# Mutational analysis of a minibinder against Rhabditomorpha Cu-Zn superoxide dismutase

An aspartate on a surface loop is the most distinctive residue of this site on Cu-Zn superoxide dismutase from Rhabditomorpha: side chains from successive turns of a binder helix gather around it. All structures and binding effects described here come from computation, and none has been measured.

Target sequence: MKNRVILVLALLACTEAASEVIRARAYIFKAVEGQIPIELIGTIDFDQSGSFLKLNGSVSGLAAGKHGFHIHEKGDTGNGCLSAGSHYNPHKLSHGAPDDSNRHIGDLGNIESPASGDTAISVSDSLASLSGQYSIIGRSVVIHEKTDDLGRGNSDQSKTTGNAGARLACGTIGTI

Starting 74-residue minibinder: QSLIEELIEALEAAEGEGSFEEAYEKAKRLMYRDIMRELFKRNGGKQEITLEAFEKVNAEFMAGFMAEFEELLA

Backbone model:
């Protein structure tokens, strides 16, 4: 019924969720193939107010340029972050940019490292959440070698990994 | 095509059990896509966004959505 559909849209649009601030943290470790994580290179704090999620932190030792920045489905950081699995994608969609409707929940775009390698992280998102059925708690942040092409590349991998390359570092997202 | 028209099309495609939930989740993604695109536009294409900027854009979006909704009811 069109009236019911329009009413649902209006209620969704008028709703501001008053919610308790939810917080999490990931300690970011350098990926070493075949090993458990040892070298801490940074920390990311997660703060959520309503649908607004903010990631703030820093990591060290990254090459200058853009690095793919994603939530992966598992919190297991073993085997050089390969144990974290694929991008968190519970809705089985294609890889995209944070401002695409067709994206993985874990698709947080790129972070950019200066020549020093000391990278400030300041990322905001409205789909990734610390609460609800699709919570990212207990999953992982993974930082990639190369630029995420945001699903706009000329290959099939653009729609899965964004051609972001190897996993440089990762950390499990825990409640605090 | 306006966000409301896209949302209506998405929800009208819903049929049977489970398809309404899928349409609702798609509607959320479409809404947040447009909110995030406006925020990126105002922030020079950068994903670093303050809570205050988000709240302002969200409020403007809701006001525009309600105005369009009222036109549909007229």
């Amino acid at each position: 019924m069109k009236n019911r559909v329009i009413l649902v849209l209006a209620l969704l649009a008028c709703t501001e969720a008053a919610s308790e601030v939810i917080r999490a943290r990931a300690y970011i470790f350098k990926a070493v193939e075949g090993q458990i994580p040892i070298e801490l290179i940074g920390t990311i704090d997660f703060d959520q107010s309503g649908s607004f999620l903010k990631l703030n932190g820093s990591v060290s030792g990254l090459a200058a340029g853009k690095h793919g920045f994603h939530i992966h489905e598992k919190g297991d950081t073993g085997n050089g972050c390969l144990s974290a699995g694929s991008h968190y994608n519970p809705h089985k969609l294609s890889h995209g940019a944070p401002d695409d409707s067709n994206r993985h929940i874990g698709d947080l775009g790129n972070i950019e490292s200066p020549a020093s390698g000391d990278t400030a992280i300041s990322v905001s998102d409205s789909l990734a959440s610390l609460s609800g059925q699709y919570s990212i708690i207990g999953r992982s942040v993974v930082i990639h070698e190369k630029t995420d092409d945001l699903g706009r590349g000329n290959s099939d991998q653009s729609k899965t990994t964004g051609n972001a390359g190897a996993r440089l570092a990762c950390g499990t997202i825990g409640t605090i | 095509q306006s966000l409301i028209e896209e949302l209506i099309e998405a929800l009208e495609a819903a049929e049977g059990e489970g398809s309404f939930e899928e349409a609702y989740e798609k509607a959320k993604r479409l809404m947040y896509r447009d909110i995030m695109r406006e925020l990126f536009k105002r922030n020079g294409g950068k994903q670093e966004i303050t809570l205050e900027a988000f709240e302002k854009v969200n409020a403007e979006f809701m006001a525009g959505f309600m105005a369009e909704f009222e036109e549909l009811l007229a």

That aspartate is target Asp99, and it faces binder helix 2. The binder loop after this helix runs along the target's strands near Ser122 and Ser124, and the start of helix 3 covers target Phe52. All three binder helices also touch the target's largely hydrophobic N-terminal helix. Each variant is compared with the parent sequence, meaning the best design up to that point.

## R37Y

R37Y, in binder helix 2, is predicted to destabilize the complex severely. In the parent sequence, Arg37 lies against target Asp99, hydrogen-bonds to its backbone and forms salt bridges with both Asp99 and Asp100, despite the nearby positive charge of target Arg152. With tyrosine, no reliable binding mode emerges. A neutral ring probably cannot replace arginine's charge and hydrogen bonding at this acidic loop, and Arg37 stays.

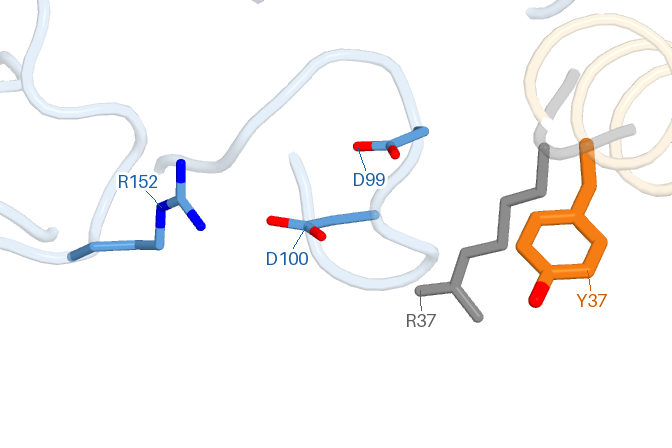
R37Y is shown with the old side chain in gray, the new one in orange and target Asp99, Asp100 and Arg152 in blue. Only one of the repeated predictions is pictured each time, with dashes for its possible hydrogen bonds; only those that persist from model to model count as bonds in the text.

## E25R+M31Q

The helix 2 pair E25R+M31Q is predicted to destabilize the complex greatly and is dropped. Binder Glu25 originally rests on target His91, and binder Met31 on target Leu12, whereas the variant cannot be placed on the target with confidence. One mutation reverses a charge and the other sets a polar amide against a leucine, so either could be responsible.

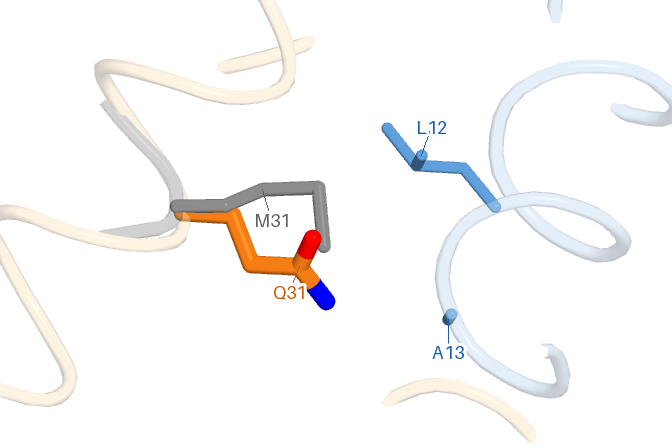
M31Q is shown with target Leu12 and Ala13, with the variant laid onto the earlier design's pose.

## E48D

A large predicted stabilization of the complex follows from E48D, which enters the parent sequence. This binder loop residue contacts target Ser122 as either glutamate or aspartate, while elsewhere binder Tyr32 gains a hydrogen bond to target Ser51. Aspartate keeps the charge on a shorter side chain and may let the loop settle better against the strand, although the contacts hardly explain the size of the effect.

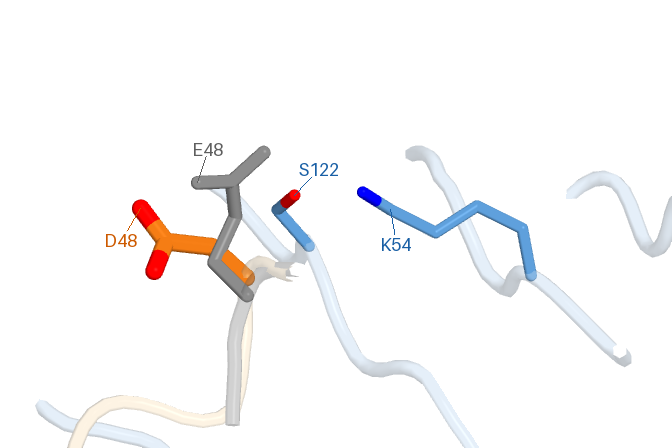
E48D appears beside target Lys54 and Ser122.

## F65L

F65L, in helix 3, leaves the predicted stability of the complex essentially unchanged. Binder Phe65 sits against target Leu9, whereas the smaller leucine only grazes target Leu12. The aromatic ring appears dispensable here, but replacing it brings no advantage, and the parent sequence keeps Phe65.

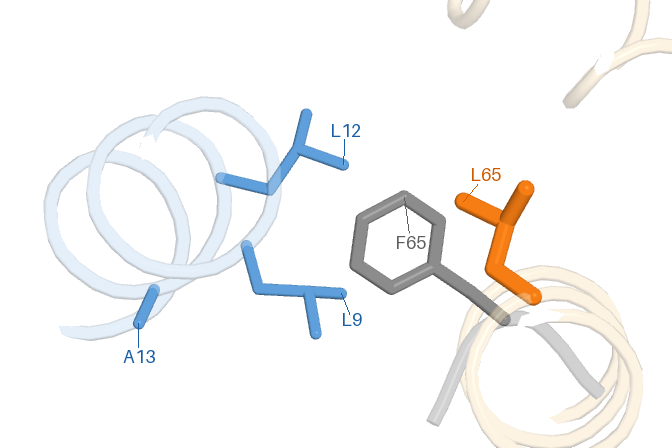
F65L is drawn with target Leu9, Leu12 and Ala13.

## I4L+M31Y

Together, I4L+M31Y are predicted to stabilize the complex, and both are carried forward. In binder helix 1, the contact of Ile4 with target Leu9 gives way to a marginal one between Leu4 and target Val5. In helix 2, Tyr31 covers target Leu12 as methionine did.

New contacts join binder Glu12 to target Met1, binder Tyr24 to target Val8 and binder Tyr32 to target Leu12, while binder Met62 leaves target Glu16. The gain may reflect a closer fit around the target's N-terminal helix, but it cannot be assigned to either mutation alone.

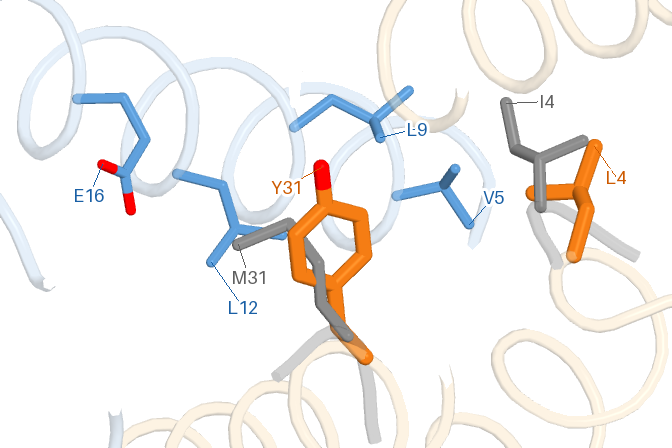
I4L+M31Y is shown with target Val5, Leu9, Leu12 and Glu16.

## E21L+M66F

The E21L+M66F variant is predicted to destabilize the complex and is set aside. Glu21 in binder helix 2 hydrogen-bonds to target Tyr134, while leucine there finds no lasting partner. In helix 3, Phe66 presses on target Leu9, which Met66 only brushes.

Binder Leu7 gains contact with target Val8, but binder Phe20 loses target Leu11, and binder Arg29 loses both its packing and its hydrogen bond with target Ser101. The added hydrophobic contacts apparently fail to offset these losses along helix 2.

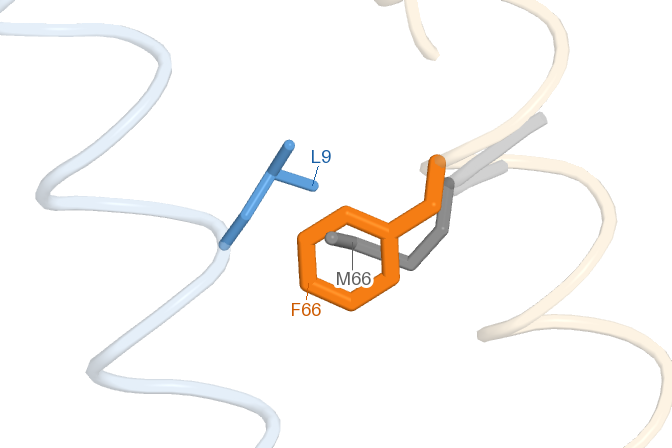
M66F appears next to target Leu9.

## Y32F+D48E

Combining Y32F+D48E is predicted to destabilize the complex, so neither is kept. Tyr32 in binder helix 2 touches target Leu12, Ser51, Ser126 and Leu127 and hydrogen-bonds to Glu16 and Ser51. Phenylalanine, lacking the hydroxyl, loses those bonds and trades target Leu12 for Thr15. Binder residue 48 still meets target Ser122, but binder Glu12, Tyr24 and Phe54 part from target Met1, Val8 and Glu16, respectively.

Because D48E reverses a favorable mutation, it could account for the decline by itself. A role for the hydroxyl is plausible but not isolated.

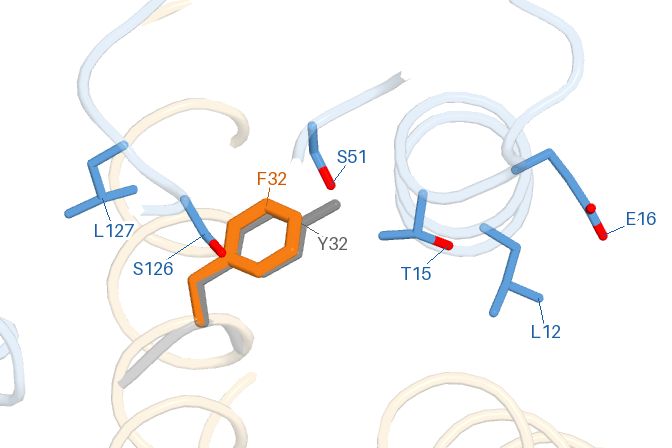
Y32F is shown among target Leu12, Thr15, Glu16, Ser51, Ser126 and Leu127.

## Y24F+N58D

With Y24F+N58D, the complex is predicted to be destabilized, and the parent sequence stands. Tyr24 in binder helix 2 spans target Val8, Leu11 and Leu12, and phenylalanine shifts to Leu11, Leu12 and Thr15. In helix 3, Asn58 lightly touches target Glu16, so aspartate brings two negative charges together.

Binder Leu7 and Leu11 gain target Leu9, and binder Glu15 gains target Lys2. However, binder Glu12 loses target Met1, and binder Tyr32 loses target Leu12 and its hydrogen bond to Glu16. Charge repulsion is a possible cause, though the two mutations are not separated.

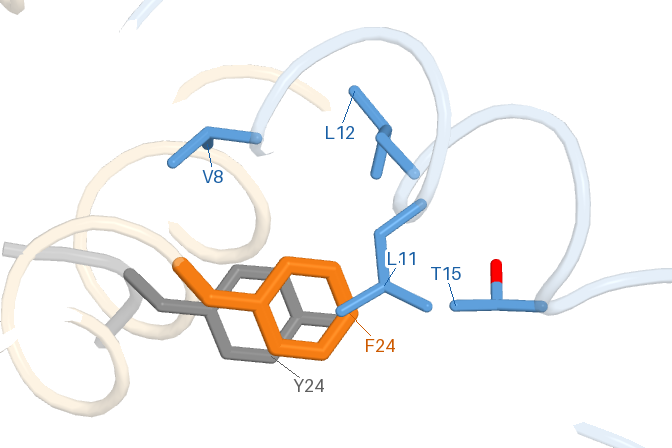
Y24F is drawn with target Val8, Leu11, Leu12 and Thr15.

## F54V

F54V, in helix 3, is predicted to destabilize the complex. Binder Phe54 reaches both target Glu16 in the N-terminal helix and Phe52 on a strand. Valine retains only Phe52, and binder Gln47 also loses target Pro98. The larger ring is probably needed to span the two target elements, and it is retained.

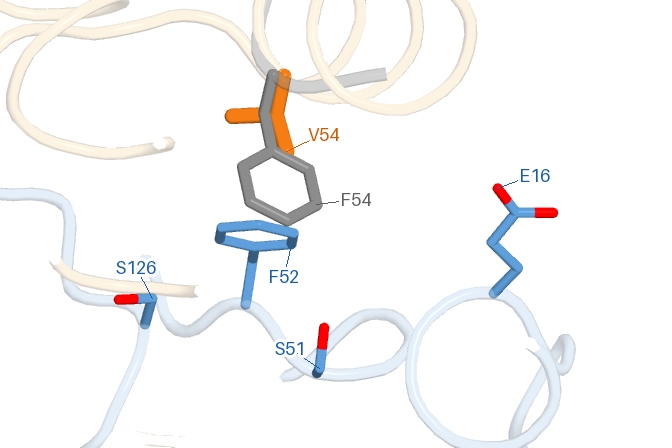
F54V appears with target Glu16, Ser51, Phe52 and Ser126.

## R37P

R37P is predicted to destabilize the complex sharply and is rejected. Binder Arg37 here hydrogen-bonds to the backbone of target Asp99 and pairs with Asp100, while the proline variant has no dependable bound arrangement. Proline may distort helix 2, but tyrosine also fares badly, so loss of the arginine's interactions is the simplest shared explanation.

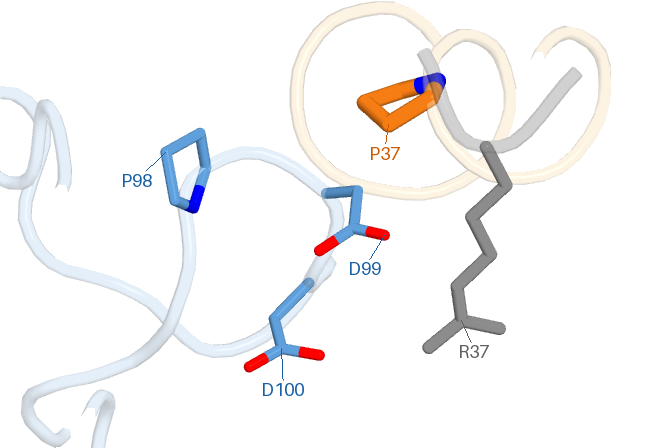
R37P is shown with target Pro98, Asp99 and Asp100, with the variant superimposed on the earlier design's pose.

## F69Y

Predicted stability is about the same with F69Y. Either ring at this position in binder helix 3 lies on target Val5 and Ile6. The added hydroxyl gains no hydrogen bond to the target and seems merely tolerated, so Phe69 remains.

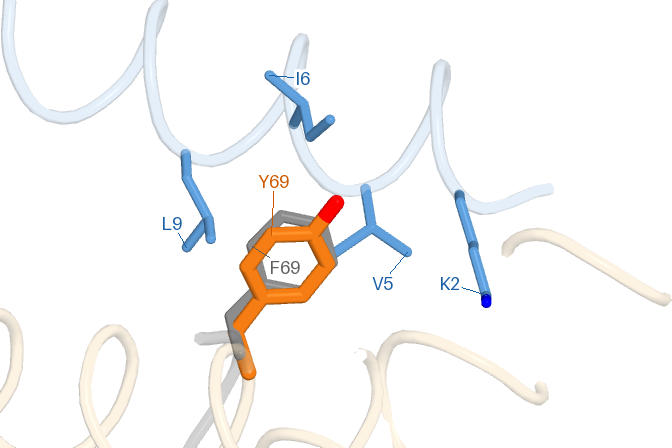
F69Y is drawn beside target Lys2, Val5, Ile6 and Leu9.

## F65L on the I4L+M31Y+E48D background

In the current parent sequence, F65L is predicted to stabilize the complex, and it is adopted. Binder Leu65 now holds the same contact with target Leu9 as phenylalanine, which it did not in the earlier, neutral test. The two backgrounds differ only by I4L+M31Y, suggesting that this pair alters the fit around the target helix enough to suit a leucine.

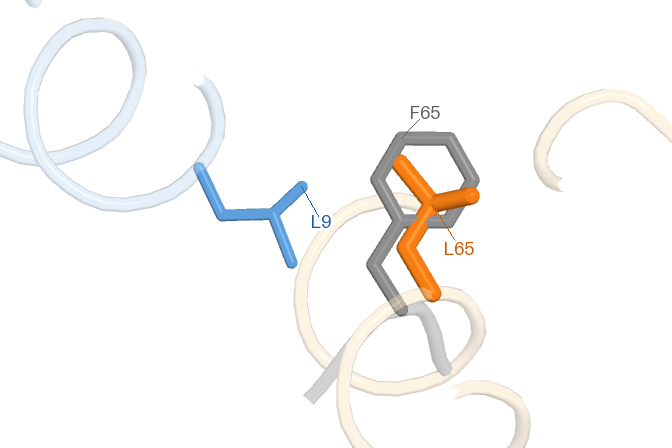
F65L is shown against target Leu9.

## R29Y+M36K

R29Y+M36K, both in helix 2, is predicted to destabilize the complex strongly and is discarded. Binder Arg29 contacts target Leu93, Ser101 and Leu127. Tyrosine preserves its hydrogen bond to the Ser101 backbone but packs only against Leu127. Binder Met36 rests on target Asp99, whereas lysine moves to target Pro98, Asp125 and Leu127, forming a salt bridge with Asp125 close to the positive Arg103.

Binder Lys28 gains target Leu12, and binder Tyr32 loses that residue while gaining a backbone hydrogen bond with target Ser126. Binder Glu25 separates from target His91 and Tyr134. Lost packing and charge repulsion may outweigh the new salt bridge, with each mutation's share unresolved.

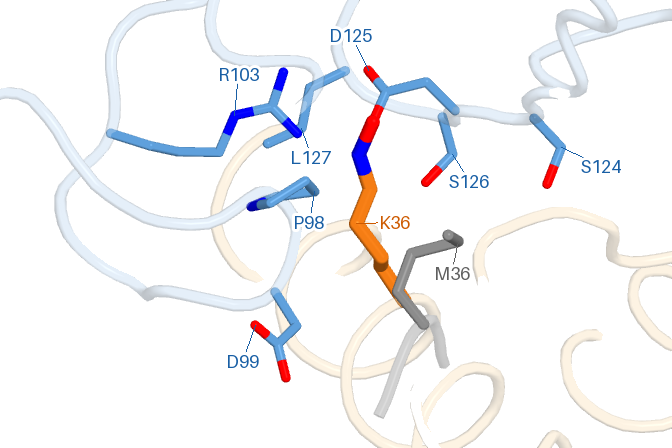
M36K appears among target Pro98, Asp99, Arg103, Ser124, Asp125, Ser126 and Leu127.

## A27L

A27L, in helix 2, is predicted to destabilize the complex. Binder Ala27 scarcely reaches target Val8, while leucine engages both Val8 and Leu12. Binder helix 1 then changes its contacts: Leu7 gains target Val8 and Ile8 gains target Arg4 and Val5, but binder Leu11 loses Arg4 and Val5, including a backbone hydrogen bond with Arg4. The extra bulk probably displaces the target helix, and alanine is kept.

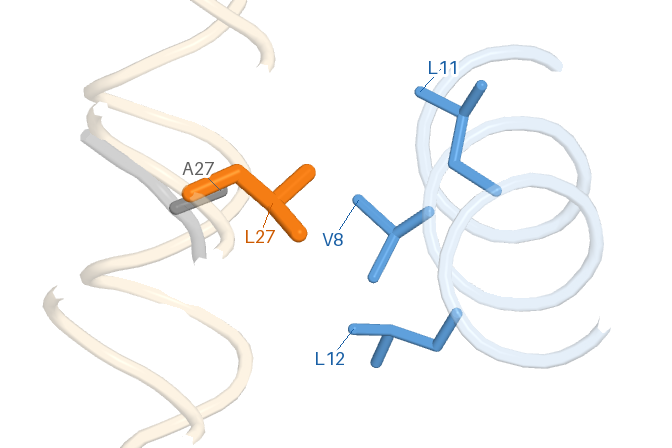
A27L is drawn with target Val8, Leu11 and Leu12.

## E15D

E15D has no appreciable effect on predicted stability and is not carried forward. Both acids at this binder loop position only skim target Arg4, which suggests that side-chain length matters little here.

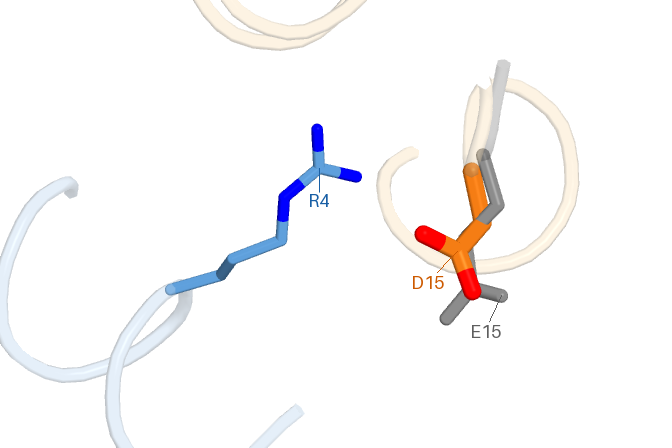
E15D is shown near target Arg4.

## T50I

The T50I variant is predicted to be about as stable in complex as the parent sequence, which stays in place. Thr50, in the binder loop before helix 3, makes glancing contact with target Phe52, and isoleucine adds an equally faint one with target Lys54. Too little of the new hydrophobic surface seems to be buried to matter.

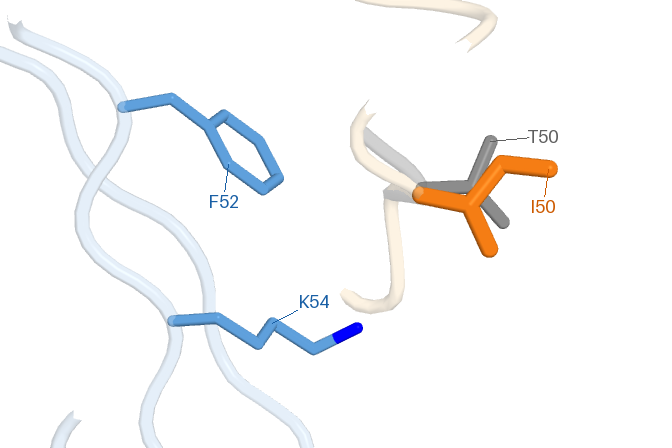
T50I appears beside target Phe52 and Lys54.

## Y31E

A large destabilization of the complex is predicted for Y31E, so Tyr31 is retained in helix 2. Glutamate still touches target Leu12. Binder Lys28 gains a hydrogen bond to target Thr15, and binder Asp48 gains a salt bridge with target Lys54 and a hydrogen bond to Ser122. Against this, binder Leu11 loses its packing and backbone hydrogen bond with target Arg4, and binder Tyr24 loses target Val8.

Placing a charge against a leucine is probably costly. The result of E25R+M31Q is also consistent with a need for nonpolar surface at position 31.

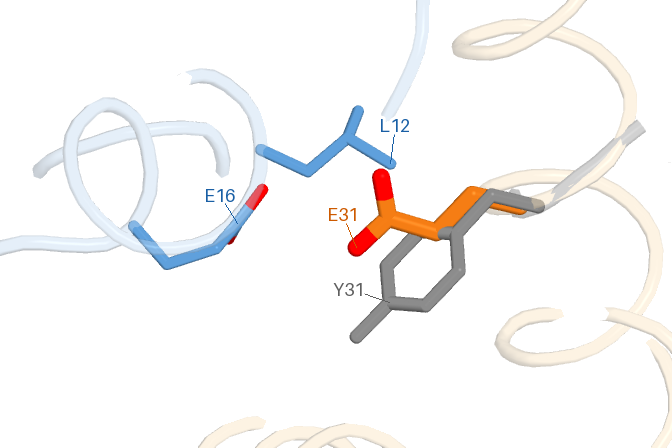
Y31E is drawn with target Leu12 and Glu16.

## I4L+M31Y+E48D+F65L

The best design overall carries I4L+M31Y+E48D+F65L. Together these mutations are predicted to stabilize the complex greatly relative to the start, and the interface is modelled with confidence.

Final sequence: QSLLEELIEALEAAEGEGSFEEAYEKAKRLYYRDIMRELFKRNGGKQDITLEAFEKVNAEFMAGLMAEFEELLA

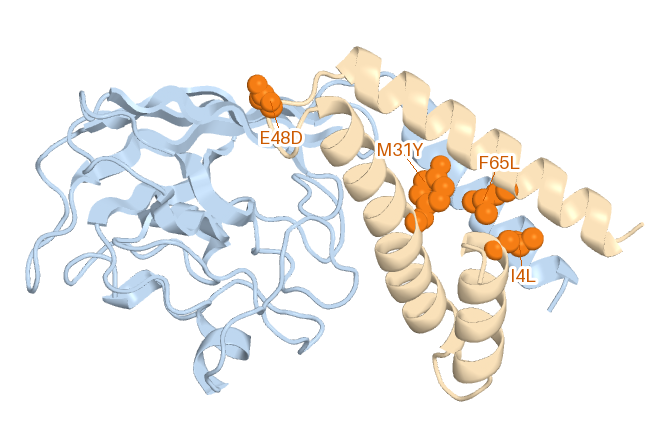
The whole final complex is shown with the target in pale blue, the binder in pale orange and the side chains that differ from the start as orange spheres.

## What the predictions favor against this target

At the target's Asp99 and Asp100 loop, the predictions favor arginine at binder position 37, accompanied by Arg29, Arg33, Met36 and Phe40 along helix 2. Beside the target strands, they favor aspartate over glutamate at binder position 48, between the backbone hydrogen bonds of Gln47 and Ile49. Binder Tyr32 and Phe54 link the target's N-terminal helix to the rest of the site, and large aromatic side chains appear to suit that role.

Around that helix, the preferred binder surface is hydrophobic and closely fitted: tyrosine at 31, a small residue at 27, phenylalanine or tyrosine at 69, and leucine at 65 once I4L+M31Y is present. Binder positions 15 and 50 tolerate the mutations tried.

The predictions argue against replacing binder Arg37, putting an acid at 31, enlarging 27 or shrinking 54. Paired mutations suggest, less firmly, avoiding an acid near target Glu16, a lysine near target Arg103, and the loss of hydrogen bonds from binder Glu21 or Tyr32. Added contacts are not expected to help when they come at the cost of the existing fit.